# Antibody Substitutions at the Surface of Vibrio ZapA

The target is the cell division protein ZapA from Vibrio: MSSQAVEVEILGKLTRVNCPAGQEEALLQAAKRLNDRLKDMTDKTKVTNEVHLLTIAALNCCYDLEARDSSTQQQQELHEQLNERMEKLSASLDDALSKVQPGKPSALS

The starting antibody Fv, numbered sequentially along each chain: VH: EVQLVESGGGLVQPGGSLRLSCAASGFTFDISTIHWVRQAPGKGLEWVGLIVTYSGTAIYDPKFQDRATISADNSKNTAYLQMNSLRAEDTAVYYCARSKYSALHYWGQGTLVTVSS VL: DIQMTQSPSSLSASVGDRVTITCRASRDIDGFLNWYQQKPGKAPKVLIYYTDRLAEGVPSRFSGSGSGTDYTLTISSLQPEDFATYYCLQSYGEIQTFGQGTKVEIK

The predicted pose of the binder on its target:
Amino acid sequence: MSSQAVEVEILGKLTRVNCPAGQEEALLQAAKRLNDRLKDMTDKTKVTNEVHLLTIAALNCCYDLEARDSSTQQQQELHEQLNERMEKLSASLDDALSKVQPGKPSALS
Amino acid sequence: EVQLVESGGGLVQPGGSLRLSCAASGFTFDISTIHWVRQAPGKGLEWVGLIVTYSGTAIYDPKFQDRATISADNSKNTAYLQMNSLRAEDTAVYYCARSKYSALHYWGQGTLVTVSS
Amino acid sequence: DIQMTQSPSSLSASVGDRVTITCRASRDIDGFLNWYQQKPGKAPKVLIYYTDRLAEGVPSRFSGSGSGTDYTLTISSLQPEDFATYYCLQSYGEIQTFGQGTKVEIK
């Protein structure tokens, strides 16, 4: 599986990230989410140091991942119910660099 | 299908301004990078600049930086190029293009701007 | 800014010929070199990106090579529909730069 260089912009800087083929949209969605979180954090905390902002954002993303793991059993039960009723629900680029905000691994477009 | 459609070209007097639109469809616009490229009649391609739509960050060739503004409206899936203080040498077909893998994979058809008195 | 020198400015060739076009960057661009084809009255179309990767729908007679500052587009057997102008574009820098173009004419 070949990888491709994808340009992402974080805090005003363009950076190239090697990305497996087919994962580019997910990477760009993660970049968008990270920028949204960083903007919200700057508005709320008045922190402007980039390393500090990224550290807080990374810790919050890891916290959200921990909360998500504890609810996986509930999601499996919902999934079985939805087999009878419904279709979708539900975020790759949301990994270690993702959200400070609780709870919504957003459905992607 | 990915589509980019430029509009807003036409005849403009020297010293005037223009605002071109690049209407996009068939892809997620608010995670994209949109470029503007122009081509004077009988001449080569010239890169004007880009915008990262999710952040609003724009980057310009220094040649245009003090008189061009690239912007985007994510609610309309549209990018814009505003140019002021137009001169005859700004006569060109203006293209927008969507970047993928650090290359311009999708292009609009272009819109012609003519600057003459 | 990274300057791109493209050669030749024009060439004439027959159907079936092997055609070679080169671009030289003013500094190392780490393979971020793309090739575009433009036919009269049409928008450009990407042929090759990142030195040697063939864009979707592009015939395999087109190939790219190079590294560092020197890059080459090759058409292995020229076809009538390949009559066009070809441009390289470096996308290494934040500010991107086209070569001046190579017009390929059929003899």

All structures and binding outcomes here are computed predictions, untested by experiment.

## Round 1: Heavy-chain S102T

When it comes to heavy-chain S102T, predicted binding gets better. In CDR-H3, serine only grazes target Ala5, Glu7 and Arg16, whereas threonine rests against Ala5. Its extra methyl group probably fills space beside this small, nonpolar strand residue. The variant becomes the template, the design that further substitutions build on.

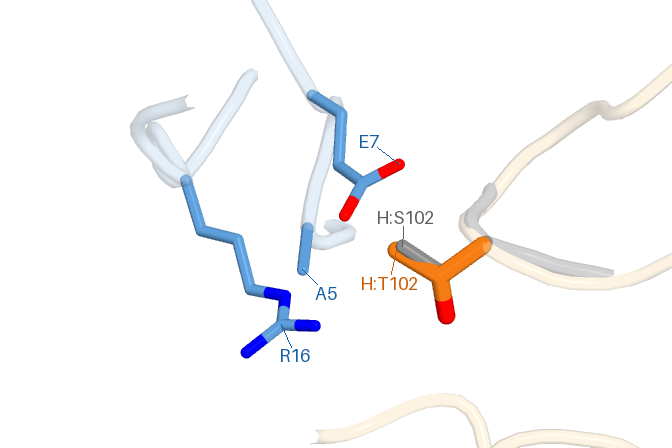
Heavy-chain S102T near target Ala5, Glu7 and Arg16, with the old side chain gray, the new one orange and target residues blue. Only one of the repeated predictions is pictured each time, with dashes for its possible hydrogen bonds; the description keeps to bonds found in a majority of the models.

## Round 2: Heavy-chain Y54L, Y101H, T102D

With heavy-chain Y54L, Y101H and T102D, predicted affinity falls sharply. In the template, CDR-H2 Tyr54 hydrogen-bonds to the target's Glu9 backbone and lies against Glu9, Ala31, Lys32 and Asn35, spanning strand and helix. Leucine cannot make that bond, histidine shortens residue 101, and aspartate brings charge beside target Ala5. Any could contribute, as the variant has no reliable pose. The template stays.

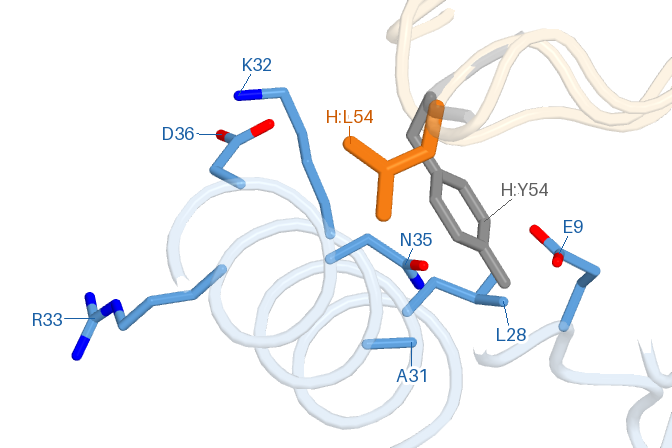
Heavy-chain Y54L, overlaid on the template's pose, with target Glu9, Lys32 and Asn35.

## Round 3: Heavy-chain Y54V, T57H

Heavy-chain Y54V with T57H is predicted to be strongly affinity-reducing. Valine lacks tyrosine's reach and hydroxyl, while histidine adds bulk where Thr57 just brushes target Glu9 and Gly12. Losing the ring seems the likelier cause, but no dependable complex emerges to show it. Both are dropped.

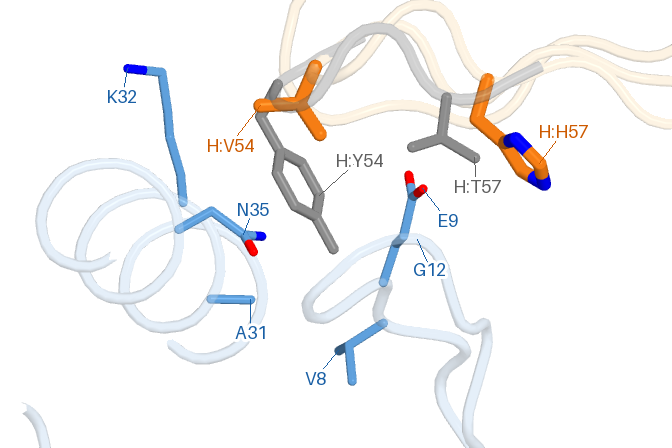
Heavy-chain Y54V and T57H near target Glu9, Gly12 and Lys32.

## Round 4: Heavy-chain Y101P

For heavy-chain Y101P, predicted binding gets much worse. CDR-H3 Tyr101 lies against target Gln4 and Glu24 and hydrogen-bonds to the latter. Proline removes the aromatic ring, but it also lacks a backbone NH and constrains the loop, so the harm may come through the backbone. The pose becomes uncertain, and tyrosine stays.

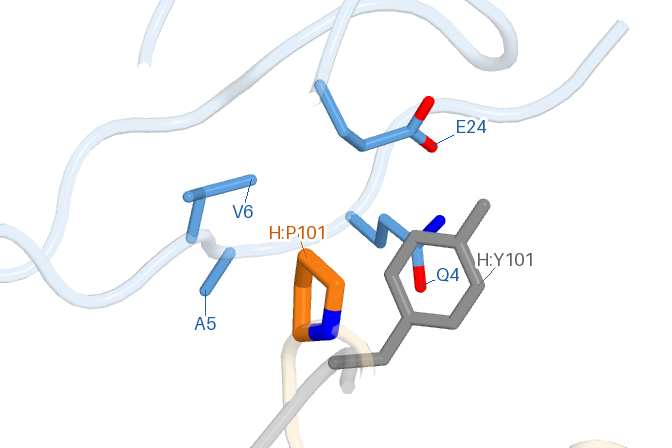
Heavy-chain Y101P with target Gln4, Ala5, Val6 and Glu24.

## Round 5: Heavy-chain D30N, I31Y, Y54T

With heavy-chain D30N, I31Y and Y54T, expected affinity drops steeply. In CDR-H1, Asp30 meets target Lys32, and Ile31 nestles against helix residues Glu25, Leu28, Gln29 and Lys32. Lost charge, crowding at position 31 or the missing ring at 54 could each explain why no convincing complex forms in the model. None is kept.

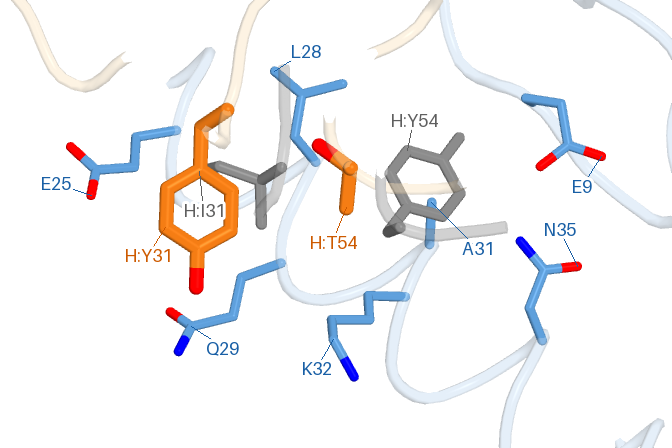
Heavy-chain I31Y and Y54T near target Glu9, Leu28 and Lys32.

## Round 6: Heavy-chain I31Y, Y101E; light-chain Y49V

Heavy-chain I31Y and Y101E with light-chain Y49V are modelled as strongly affinity-reducing. Tyr31 may again crowd the helix, Glu101 could repel target Glu24, and valine cannot reproduce the hydrogen bond from framework Tyr49 to target Gln4. Without a trustworthy pose these remain possibilities, and the template holds.

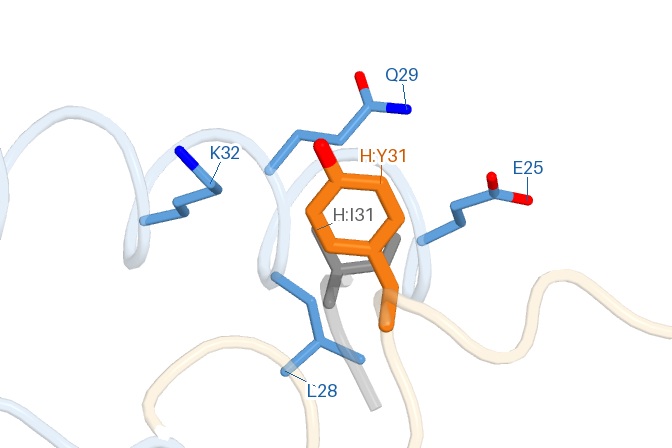
Heavy-chain I31Y with target Glu25, Leu28, Gln29 and Lys32.

## Round 7: Light-chain F32Y, S91K

Turning to light-chain F32Y and S91K, predicted binding gets worse. Phe32 of CDR-L1 touches target Ala5 and Arg16, and the backbone of CDR-L3 Ser91 hydrogen-bonds to Arg16. Lysine may repel that arginine, or the added hydroxyl may fit poorly. The pose is unresolved, and both are discarded.

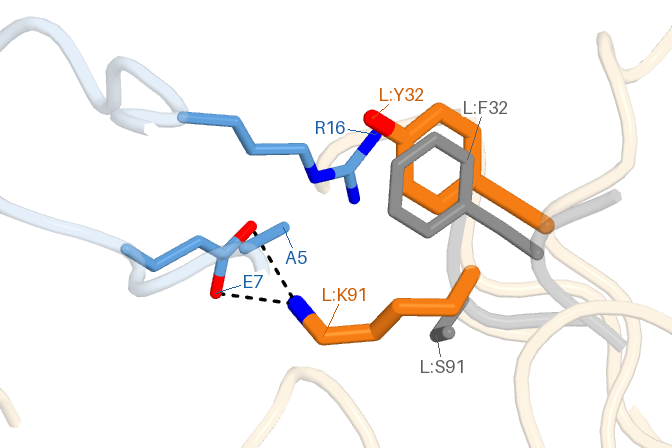
Light-chain F32Y and S91K near target Ala5, Glu7 and Arg16.

## Round 8: Heavy-chain Y54R, Y101N

With heavy-chain Y54R and Y101N, computed affinity falls a long way. Arginine might pair with target Glu9, but would also sit near target Lys32, and asparagine offers Gln4 and Glu24 less surface than tyrosine. No credible pose separates these effects, and the template is unchanged.

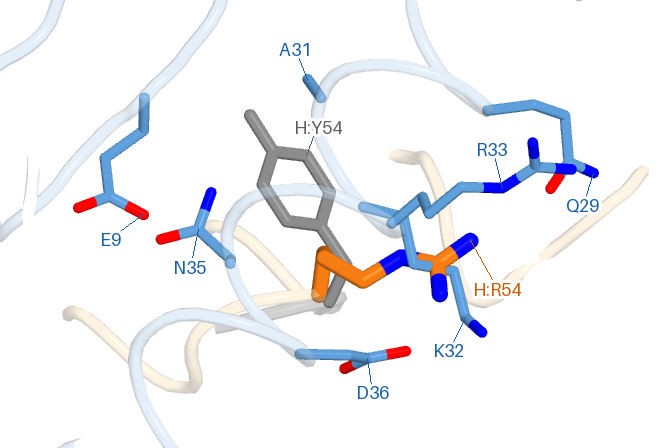
Heavy-chain Y54R, overlaid on the template's pose, with target Glu9, Lys32 and Asp36.

## Round 9: Heavy-chain I31V, Y101G

The prediction for heavy-chain I31V with Y101G is strongly affinity-reducing. Valine trims the contact with the target helix, while glycine removes the ring beside target Gln4 and Glu24 and may loosen the loop. This template apparently cannot absorb both changes, and the pose is left in doubt. Neither is retained.

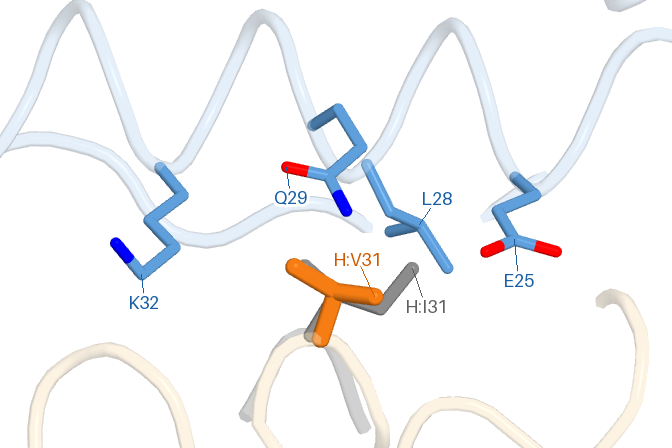
Heavy-chain I31V with target Glu25, Leu28, Gln29 and Lys32.

## Round 10: Heavy-chain D30N, Y54A

As for heavy-chain D30N and Y54A, predicted binding gets far worse. Asparagine removes the charge facing target Lys32, and alanine would vacate the space between target Glu9 and the helix. The model finds no reliable placement, and both are rejected. Every Tyr54 replacement so far has fared badly, though always alongside other substitutions.

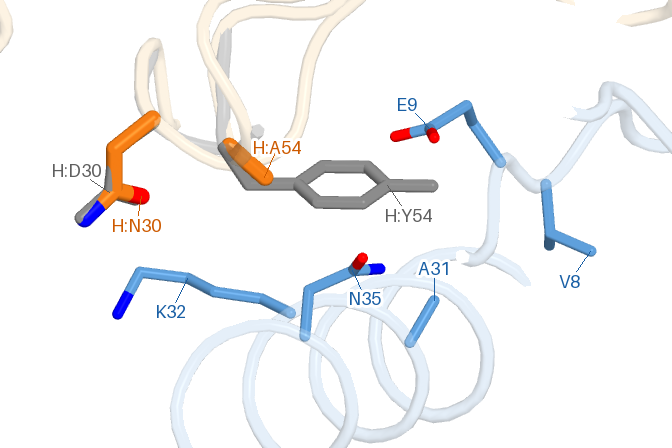
Heavy-chain Y54A and D30N, overlaid on the template's pose, with target Glu9, Lys32 and Asn35.

## Round 11: Light-chain Y92W

With light-chain Y92W, predicted affinity stays about where it was. Tryptophan keeps the backbone hydrogen bond to target Arg16 and adds packing against it, to no evident benefit. This suggests that the backbone matters more here than ring size. The template keeps tyrosine.

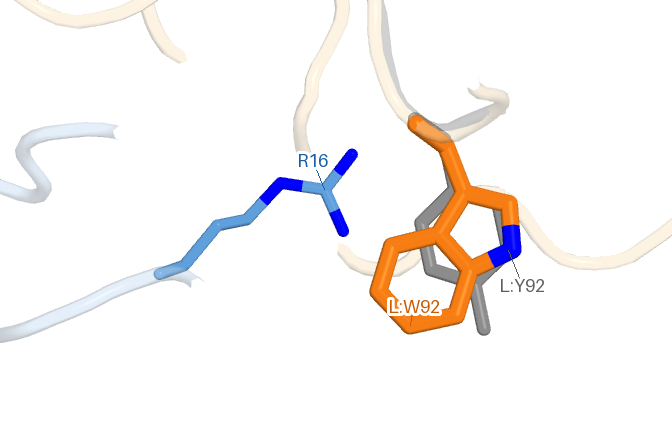
Light-chain Y92W beside target Arg16.

## Round 12: Heavy-chain V52L; light-chain Y49D

Heavy-chain V52L with light-chain Y49D is predicted to be affinity-enhancing. Val52 touches target Glu9, while the longer leucine also reaches Lys13 and Leu14. Asp49 gives up tyrosine's contact with target Gln4.

The pose shifts as well. Heavy-chain Thr28 gains a hydrogen bond to target Gln29, Ile31 trades Glu25 and Gln29 for Ala31, and Tyr54 now bonds to Glu9 through its own backbone. Leucine's reach or this reseating may explain the gain, and the pair enters the template.

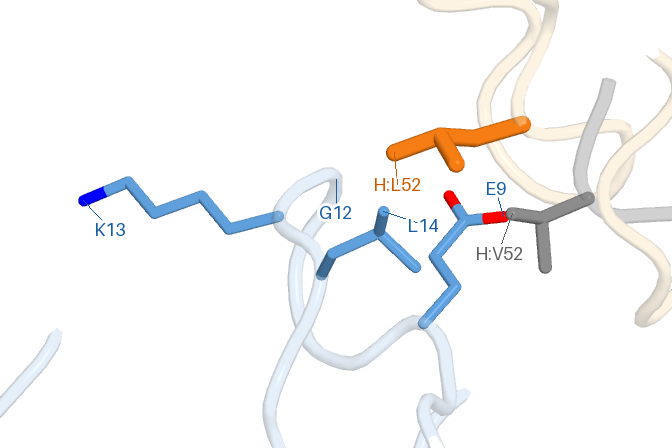
Heavy-chain V52L with target Glu9, Gly12, Lys13 and Leu14.

## Round 13: Heavy-chain T33L, S99T

When it comes to heavy-chain T33L and S99T, modelled binding gets better. In CDR-H1, Thr33 only skims target Leu14, whereas leucine presses against both Leu14 and Glu7. Thr99 makes a faint new contact with Glu7. Heavy-chain Tyr54 gains packing against target Glu9, while Leu52 loses Leu14 and Thr28 loses its bond to Glu25. Fuller nonpolar coverage of the strands plausibly outweighs these losses, and both substitutions carry forward.

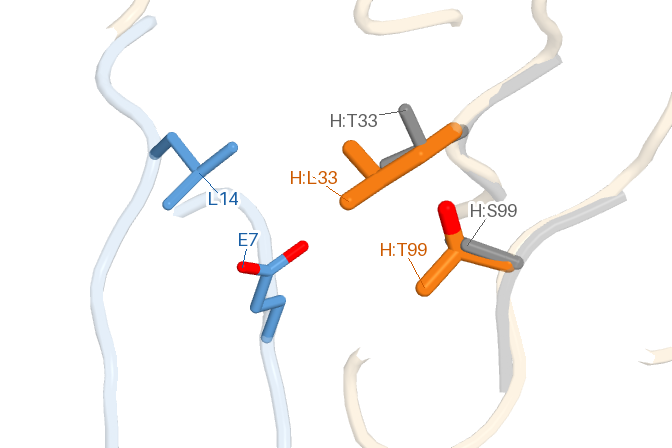
Heavy-chain T33L and S99T with target Glu7 and Leu14.

## Round 14: Heavy-chain D30G, T53I

With heavy-chain D30G and T53I, expected affinity falls. Glycine abandons the packing and salt bridge between Asp30 and target Lys32, while isoleucine, like threonine, scarcely reaches target Glu9. The lost charge pair is the likelier cause, and the template stands.

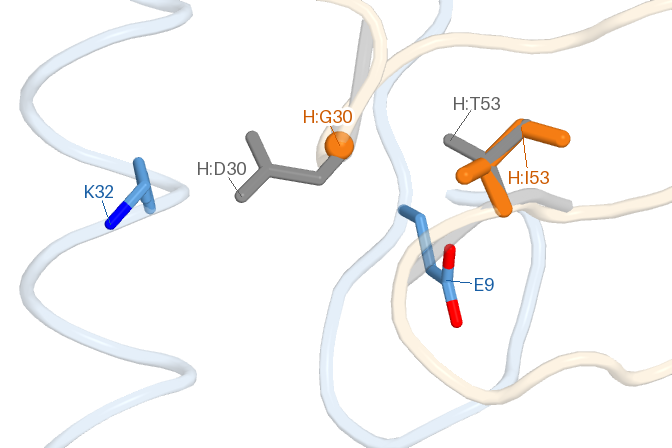
Heavy-chain D30G and T53I with target Glu9 and Lys32.

## Round 15: Heavy-chain T28D; light-chain S91G, Y92G

Heavy-chain T28D with light-chain S91G and Y92G is modelled as affinity-enhancing. Asp28 preserves threonine's hydrogen bond to target Gln29 and adds a salt bridge to Lys32. Both glycines keep their backbone bonds to target Arg16, and light-chain Gly93 now joins them. Heavy-chain Thr102 also gains contact with target Val6. Charge pairing and a more pliable CDR-L3 may both help, and all three join the template.

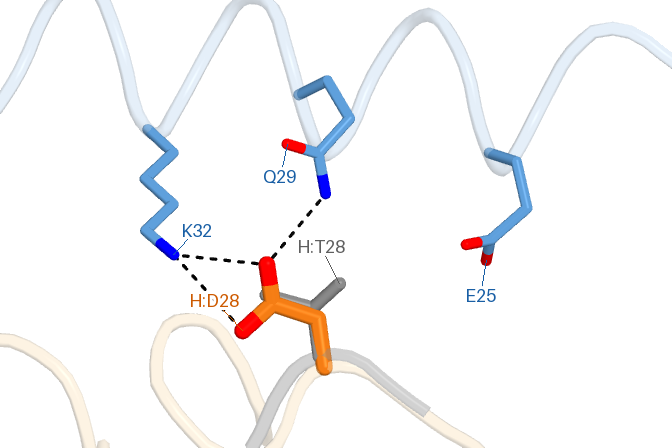
Heavy-chain T28D with target Glu25, Gln29 and Lys32.

## Round 16: Heavy-chain Y101G; light-chain G93D

For heavy-chain Y101G and light-chain G93D, predicted binding stays roughly where it was. Gly101 loses the packing against target Gln4 and Glu24 but retains backbone hydrogen bonds to Glu7 and Glu24. Light-chain positions 92 and 93 lose their bonds to target Arg16, while Arg53 gains one to the target's Ala5 backbone.

The contacts do not fully explain this tolerance. Unlike in round 9, a stronger surrounding interface may make the ring dispensable. Neither substitution is adopted.

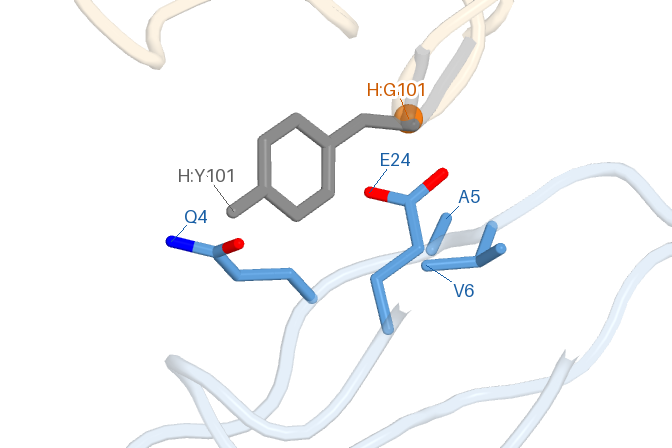
Heavy-chain Y101G with target Gln4, Ala5, Val6 and Glu24.

## What the target asks of a binder

The best design is the round 15 template, predicted to bind far better than the start, with moderate confidence in its interface: VH: EVQLVESGGGLVQPGGSLRLSCAASGFDFDISLIHWVRQAPGKGLEWVGLILTYSGTAIYDPKFQDRATISADNSKNTAYLQMNSLRAEDTAVYYCARTKYTALHYWGQGTLVTVSS VL: DIQMTQSPSSLSASVGDRVTITCRASRDIDGFLNWYQQKPGKAPKVLIDYTDRLAEGVPSRFSGSGSGTDYTLTISSLQPEDFATYYCLQGGGEIQTFGQGTKVEIK

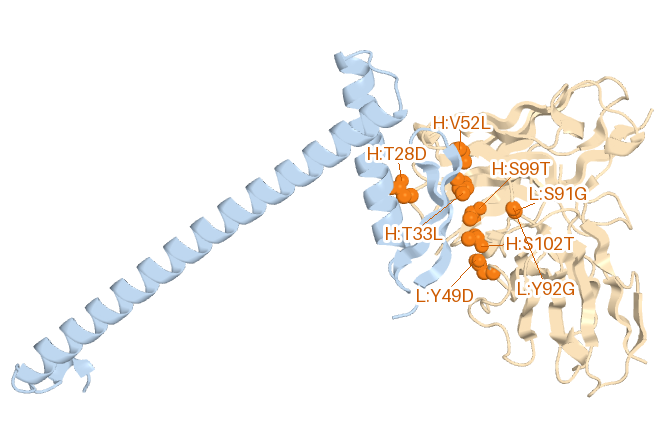
The final complex, with the target pale blue, the binder pale orange and side chains that differ from the start as orange spheres.

At the target helix, the predictions favor acidic heavy-chain residues 28 and 30 facing Lys32, with Ile31 alongside. They favor keeping heavy-chain Tyr54, which links target Glu9 to Asn35 and Asp36, although it is never tested alone.

Along the strands, they favor modest increases in nonpolar bulk: heavy-chain Leu33 against target Glu7 and Leu14, Leu52 against Glu9 and Lys13, and Thr102 against Ala5 through Glu7. Only the threonine's benefit is isolated.

Elsewhere, backbone bonds appear to count. Glycines at light-chain 91 to 93 suit target Arg16, with Phe32 beside it, and heavy-chain 101 bonds to target Glu7 and Glu24, with tyrosine the safest choice. The predictions argue against proline at heavy-chain 101 and, less directly, against replacing Tyr54 or Ile31, removing acidic partners from target Lys32, or placing lysine near target Arg16.